User: Here is a nanobody designed against an RNA pyrophosphohydrolase from the Parcubacteria group. How does it sit?

Target: MSIKPLPQVPNCFYRVSIKGLILNERRNKFLISKDEAGFWDLPGGGLEWGETPQDDLAREVEEEMNLTITKTASRPCYFLTGKQTVNPNIHIVNIIFECQVDNFDFTPSPECLEIKFVDSKDIIELEVSDGVIKLMQIFDPQNHTVQI

Starting design: QVQLVESGGGLVQAGGSLRLSCAASGNIGRIAAAGWYRQTPGSQRELVATITPNSNNPAGNTNYVDSVKGRFTISGDNAKNTVYLQMSSLKPEDTAVYYCNLKTFGGTSGYAIRYWGQGTQVTVSS

Predicted complex (target, then binder):
């Protein structure tokens, strides 16, 4: 029995990435994390086959921070495109879900050495991904007044 | 080659007003965020005002250091790729070199590109 060859994929495609919108107590700032290279991004990562977005986000947050997600919204709140910071030839769709963690006492890893809650005043001074800035340009605390 | 050009500085009496402008001399791409900084001799450069475009706030999300709130206004003109700082009720302690800082989306990079201006002197006499 022969196995049919897989179809050729186009030279450009979008990798799906699931990112978490983790709000501070006042729900007016969102969490970003700094990697070992000194660059800030949203927590989360690439969606793997067989995972729901919620499962992916829980896995990525645990791997990066050793934190446990206690709740993830059933629907995404933001959809953004961009380029992968490690390899900018890879284009990414960032699908962003609001989520909550049990605490912020994270364990440092190469992907998360530091965390910070940010609003628009912080963007000019930090070395942030395009994704963080694009999110900040559409983020509105008034859209997040209802607990998930 | 891209250059940021600040203008509008100078000498002004206390209580007076100045409008600083910051314009790019070339194609810098879409502005992601902007800020004005100031620096006096012997001190570190300090952030004065920031603006981030926001789809839910046509004037943009603006922030100010406490010492200038109510007196300074940052604004942008996306059509001209220009950022302004309107300074009113100027005080001698506002005397400094003012620097424009722009961030643009990264082109072939996933990180924002930062540009600095050369600075413009503001002197407020008592």
């Amino acid at each position: 029995m022969s196995i049919k060859p897989l179809p050729q994929v186009p030279n450009c495609f979008y990798r799906v990435s699931i990112k978490g919108l983790i709000l501070n107590e006042r729900r007016n700032k969102f969490l970003i994390s700094k990697d070992e290279a000194g660059f800030w991004d949203l927590p989360g990562g690439g969606l793997e086959w067989g995972e729901t977005p919620q499962d992916d986000l829980a896995r990525e947050v645990e791997e990066e921070m050793n934190l446990t997600i206690t709740k993830t919204a059933s629907r995404p709140c933001y959809f953004l495109t961009g380029k992968q910071t490690v390899n900018p030839n890879i284009h990414i769709v960032n699908i962003i879900f609001e989520c909550q963690v049990d605490n912020f006492d994270f364990t440092p890893s190469p992907e998360c050495l530091e965390i910070k809650f940010v609003d628009s005043k912080d963007i000019i001074e930090l070395e942030v991904s395009d994704g963080v800035i694009k999110l900040m340009q559409i983020f509105d605390p008034q859209n997040h007044t209802v607990q998930i | 080659q891209v250059q940021l050009v600040e203008s509008g500085g100078g000498l002004v009496q206390a209580g007076g007003s100045l409008r600083l402008s910051c314009a790019a001399s070339g194609n810098i791409g879409r502005i992601a965020a902007a800020g004005w900084y100031r620096q006096t001799p012997g001190s570190q450069r300090e952030l004065v005002a920031t603006i981030t475009p926001n789809s839910n706030n046509p004037a943009g999300n603006t922030n100010y250091v406490d010492s200038v709130k109510g007196r300074f206004t940052i604004s942008g003109d996306n059509a001209k790729n220009t950022v302004y700082l309107q300074m009113s009720s100027l005080k001698p302690e506002d005397t400094a070199v003012y620097y424009c800082n722009l961030k643009t989306f990264g082109g072939t990079s996933g990180y924002a590109i930062r540009y600095w201006g050369q600075g413009t002197q503001v002197t407020v006499s008592s």

Advisor: The structures and outcomes here are all computed predictions of the interface, not measurements. Numbering is sequential along each chain, with no antibody scheme.

The binder's CDR1 and CDR2 meet the target helix bearing Gln137, while framework residues rest against target Ser120, Lys121 and Ile124. In CDR3, Phe105 lies on target Ile133, Tyr111 reaches target Phe39, and Arg114 forms a salt bridge with target Glu127. The CDR3 backbone hydrogen-bonds to target Asp130.

User: Would I28K+S55A be considered affinity-maturing?

Advisor: Yes, predicted affinity improves. Position 28 in CDR1 makes no lasting contact before or after, and Ala55 in CDR2 keeps serine's backbone bond to target Gln137. The contacts don't explain the gain. Both edits carry forward, and each step builds on the best design so far.

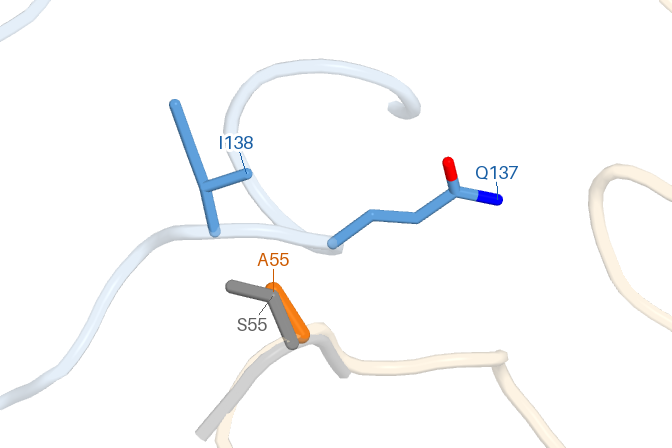
S55A beside target Gln137 and Ile138, with the old side chain gray, the new one orange and the target blue. The close-ups each come from a single predicted structure, whose polar contacts are dashed; a bond that most other predictions lack is treated as absent in the text.

User: Does F105Y+G106N+A112I+R114E sacrifice binding strength?

Advisor: Yes, predicted strength falls sharply, and no reliable pose emerges. These CDR3 positions held target Asp130 and its surroundings. Glu114 would put a negative charge near target Glu127, a plausible but unisolated cause.

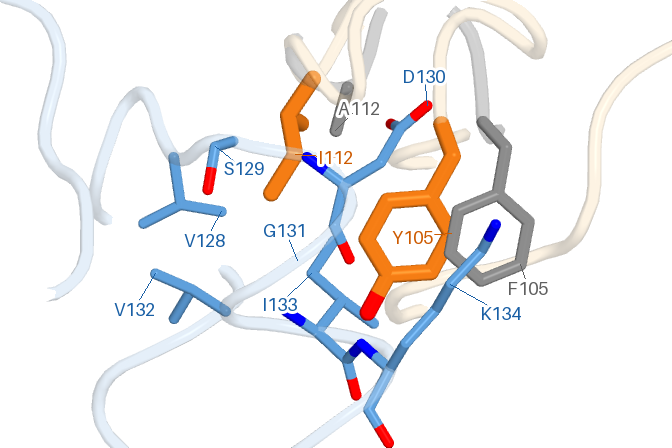
F105Y and A112I, laid onto the earlier pose, near target Val128, Asp130 and Ile133.

User: After A32I+A55G+K103A+Y111H, how well does it bind?

Advisor: Probably far less well, again without a trustworthy pose. All three CDRs change, including binder Ala32 against target Ile133, Lys103 against target Ile124 and Tyr111 against target Phe39. No single edit can be blamed.

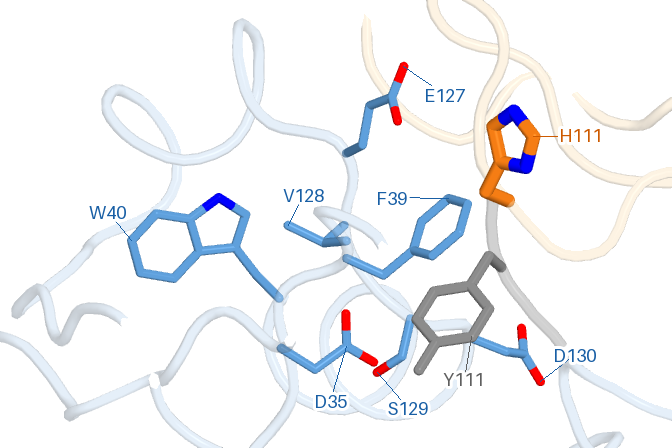
Y111H near target Phe39, Val128 and Ser129.

User: Is A33L+N56I tolerated without loss of affinity?

Advisor: No, predicted affinity drops. Leu33 in CDR1 packs against target Ile123 and Ile124, which alanine only grazed. But Ile56 in CDR2 gains nothing, and binder Asn54, Ala55 and Lys103 lose hydrogen bonds to the target backbone.

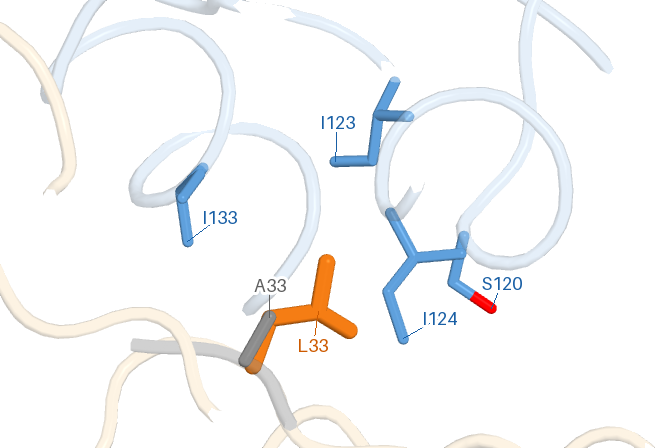
A33L near target Ile123 and Ile124.

User: Tell me if A33L+T52L compromises binding.

Advisor: No, predicted binding is about unchanged. Leu33 again meets the target isoleucines, and Leu52 in CDR2 settles on target Met136 and Gln137, which threonine hardly reached. Hydrogen bonds lost by binder Asn54 and Lys103 may offset that packing. Neither edit is kept at this step.

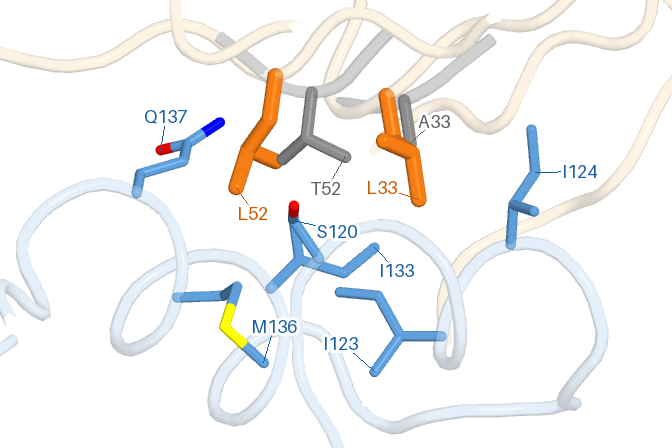
T52L and A33L near target Ile123, Ile124, Met136 and Gln137.

User: Would N101M+G110T count as affinity-maturing?

Advisor: No, it greatly erodes predicted affinity. In CDR3, Met101 only brushes target Ile124, as asparagine did. Thr110 touches target Thr85 but loses glycine's backbone bond to target Asp130, perhaps because a branched side chain strains the loop.

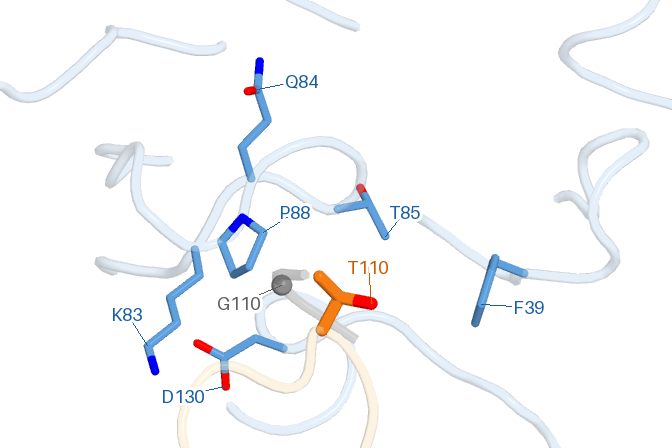
G110T near target Thr85 and Asp130.

User: Does N56I+T108Y sacrifice strength?

Advisor: Yes, the model predicts weaker binding. Tyr108 in CDR3 reaches target Pro88, but Ile56 makes little contact and binder Asn54 loses its bond to target Met136. Both designs with N56I fall back, hinting that asparagine suits this position better.

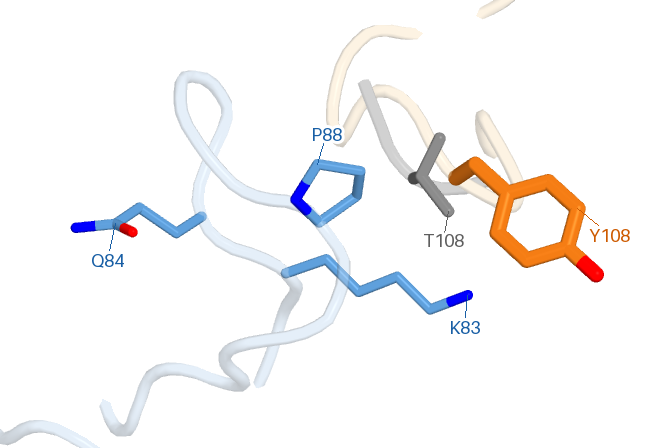
T108Y near target Lys83 and Pro88.

User: After A33L+T52L+P53L+G107L, how well does it bind?

Advisor: It is predicted to bind better, and all four edits carry forward. Leu33 covers target Ile123 and Ile124, and Leu52 covers target Ser120, Met136 and Gln137. The backbones of Leu53 and Leu107 bond to target Gln137 and Lys83 respectively, though binder Ala32, Asn54 and Ala55 lose bonds.

Since A33L+T52L was neutral, adding P53L+G107L tips the balance. Replacing proline frees a backbone NH, which may help.

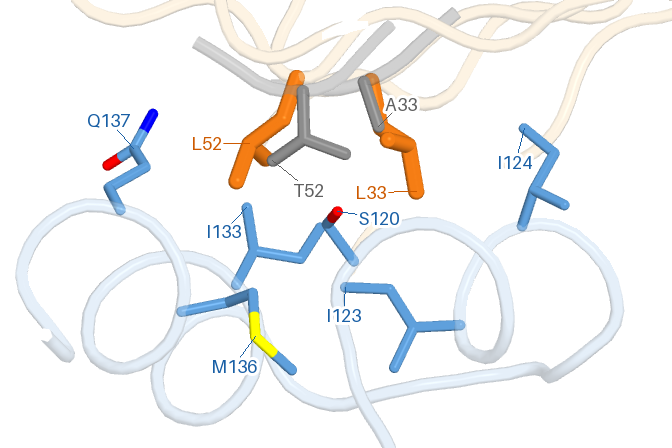
T52L and A33L near target Ser120, Ile123, Ile124 and Met136.

User: Is N54L+N101T+Y111F+R114M tolerated?

Advisor: No, predicted affinity is lost. Thr101 gains packing on target Ile124, and Phe111 keeps tyrosine's contacts. However, Leu54 drops the hydrogen bond to target Gln137, and Met114 gives up arginine's backbone bonds and salt bridge to target Glu127. Those polar losses probably outweigh the packing.

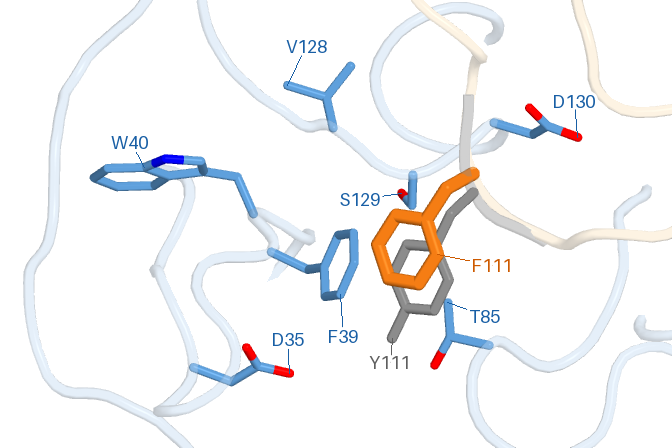
Y111F near target Phe39, Thr85 and Ser129.

User: Tell me if L33I+L52F+Y111N+R114L compromises binding.

Advisor: Yes, severely, in the prediction. Ile33 trades target Ile124 for Ile133, Phe52 trades target Gln137 for Ile123, and the smaller Asn111 leaves target Thr85. Leu114 cannot form arginine's salt bridge or hydrogen bonds. The damage may be shared.

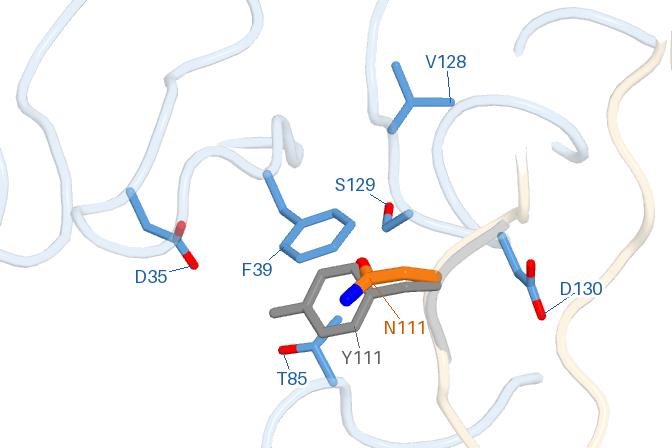
Y111N near target Phe39 and Ser129.

User: Would K103L+I113D be considered affinity-maturing?

Advisor: Yes, modelled affinity rises, and both CDR3 edits carry forward. Lys103 packed on target Ile124 and bonded to the backbone of target Leu126. Leu103 sits loosely among target Ile123, Ile124, Leu126, Val128 and Ile133, so removing a charge from these greasy surroundings may help. Position 113 has no steady contact either way, while binder Asn57 gains a bond to target Asp140.

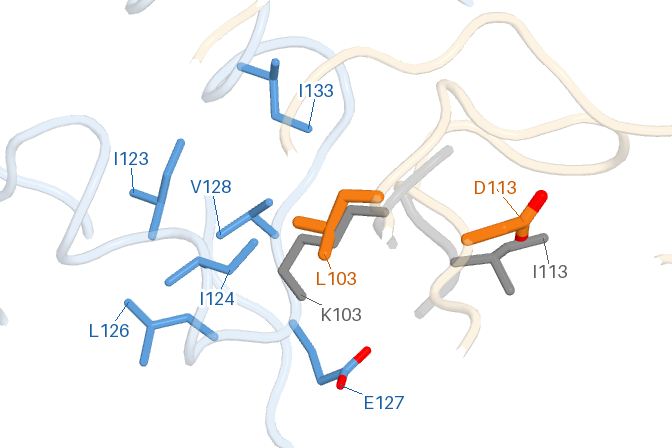
K103L and I113D near target Ile124, Leu126 and Val128.

User: Does L103K+G106R+T108I+Y111Q sacrifice strength?

Advisor: Yes, a great deal of predicted strength. Lys103 regains its bond to target Leu126, and Arg106 pairs with target Glu127. But Ile108 and Gln111 make no steady contact, and binder Gly110 and Ala112 both let go of target Asp130. The new salt bridge seems poor compensation for a loosened CDR3.

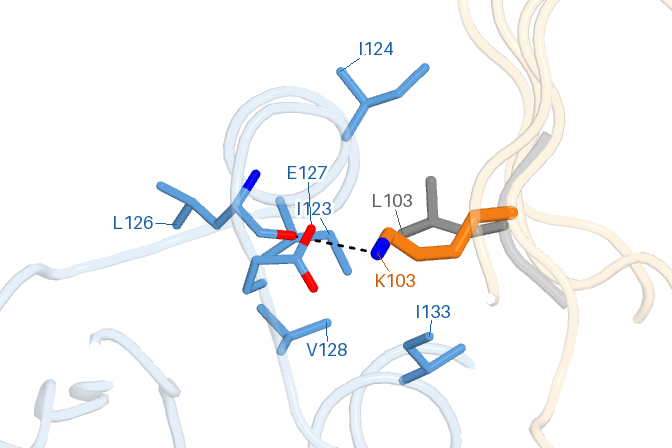
L103K near target Leu126 and Ile133.

User: After L53M+T108D, how well does it bind?

Advisor: Probably about as well as before, so neither edit is kept. Met53 retains the bond to target Gln137, which runs through the binder's backbone. Asp108, like threonine, only skims target Pro88, and also grazes target Lys83.

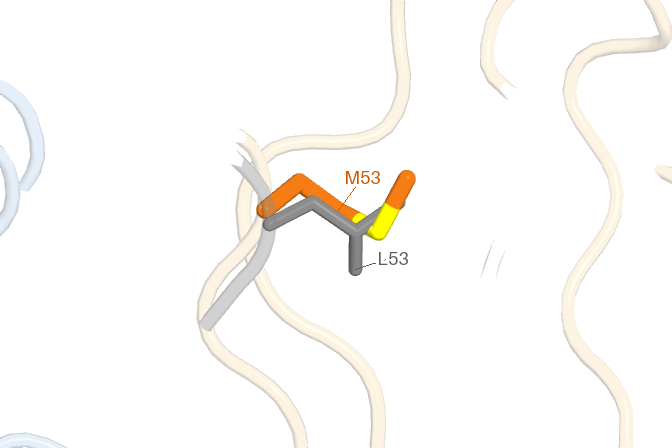
L53M, with no target residue close enough to be drawn.

User: Is A32R+G110F tolerated?

Advisor: No, the predicted loss is large. Arg32 forms a salt bridge with target Asp130 but also approaches the like-charged target Lys134. Phe110 keeps its backbone bond and adds packing on target Gln84 and Thr85. Meanwhile, binder Tyr37 and Asn56 lose hydrogen bonds, suggesting that the added bulk unseats other parts of the interface.

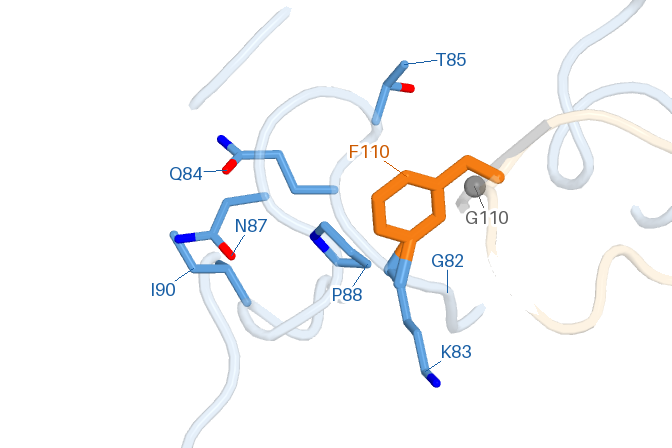
G110F near target Gln84 and Thr85.

User: Tell me if T50Y+F105Y compromises binding.

Advisor: Yes, predicted binding weakens. Tyr50 in CDR2 bonds to target Ser120 and Lys121 but leaves target Ile124. Tyr105 keeps phenylalanine's packing and bonds to target Gln137, while binder Asn56 loses its hold on target Gln137 and Ile138. The new hydroxyl bonds may come at the expense of existing fit.

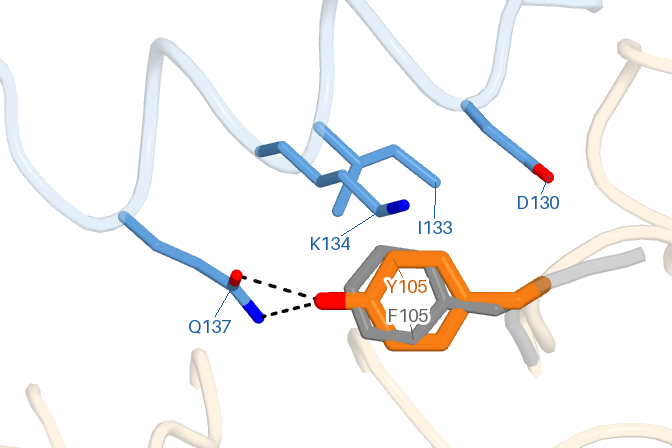
F105Y near target Ile133, Lys134 and Gln137.

User: Would N57L+R114L count as affinity-maturing?

Advisor: No, it erodes predicted affinity. Leu57 in CDR2 exchanges a hydrogen bond with target Asp140 for packing on target Ile138. Leu114 rests on target Glu125, without arginine's backbone bonds or bridge to target Glu127. Both acidic sites appear to prefer polar partners.

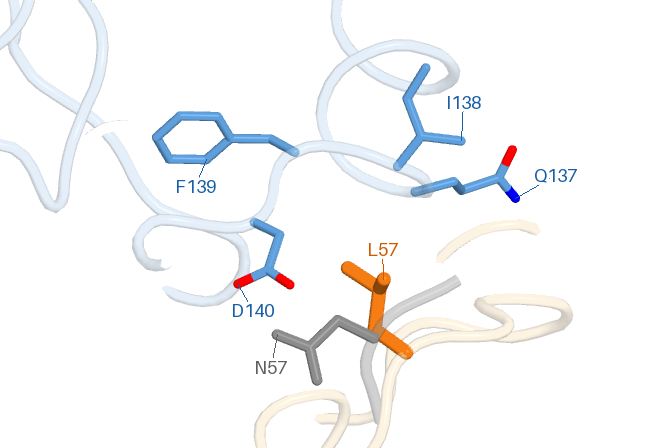
N57L near target Ile138 and Asp140.

User: Does S109T+G110S sacrifice strength?

Advisor: No, predicted strength is about the same, and the edits are not kept. In CDR3, Thr109 gains a backbone bond to target Lys83. Ser110 bonds to target Thr85 while preserving the backbone link to target Asp130, so a small, unbranched residue seems to fit.

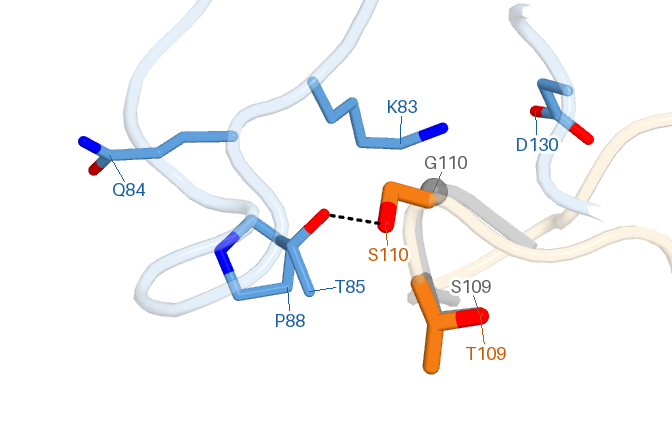
G110S and S109T near target Lys83, Thr85 and Asp130.

User: After L33S+G106Y, how well does it bind?

Advisor: Probably far less well, and the pose shifts. Ser33 abandons target Ile123 and Ile124, while Tyr106 loses glycine's backbone bonds to target Lys83 and Asp130. Either loss could displace the binder.

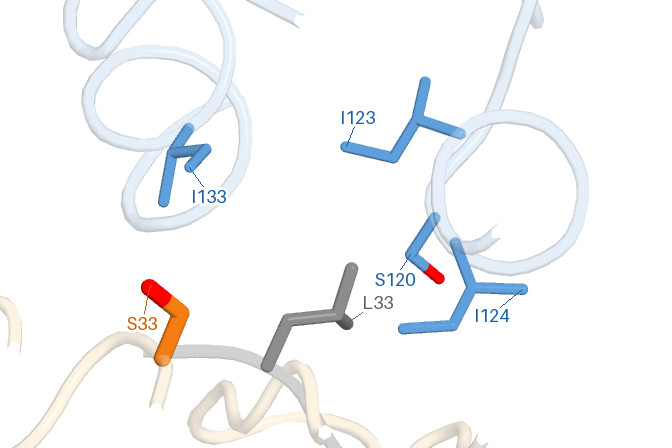
L33S near target Ile123, Ile124 and Ile133.

User: Which design is best overall?

Advisor: The one carrying I28K+A33L+T52L+P53L+S55A+K103L+G107L+I113D. It is predicted to bind far better than the start, with a confidently modelled interface.

Final design: QVQLVESGGGLVQAGGSLRLSCAASGNKGRIALAGWYRQTPGSQRELVATILLNANNPAGNTNYVDSVKGRFTISGDNAKNTVYLQMSSLKPEDTAVYYCNLLTFGLTSGYADRYWGQGTQVTVSS

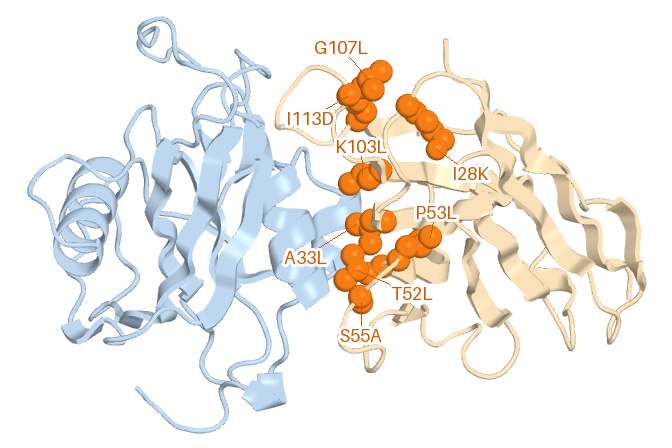
The final complex, with the target pale blue, the binder pale orange and side chains that differ from the start as orange spheres.

User: What does this target want from a binder?

Advisor: The predictions favor hydrophobic side chains over the target's Ile123, Ile124, Ile133 and Met136: leucines at binder positions 33, 52 and 103, plus Phe105. They also favor aromatic Tyr111 against target Phe39, and a small Ala32.

Around that patch, they favor polar anchors: binder Arg114 at target Glu127, Asn57 at target Asp140, and the backbone of positions 53 and 56 at target Gln137. Target Asp130 is held by the backbone of binder positions 106, 110 and 112, with glycine preferred at 106 and glycine or serine at 110.

The predictions disfavor bulk at binder positions 32, 106 and 110, losing Arg114, and hydrophobic replacements for the CDR2 asparagines. Because edits came in groups, these preferences are inferred from patterns, and a new contact often comes with the loss of an old one.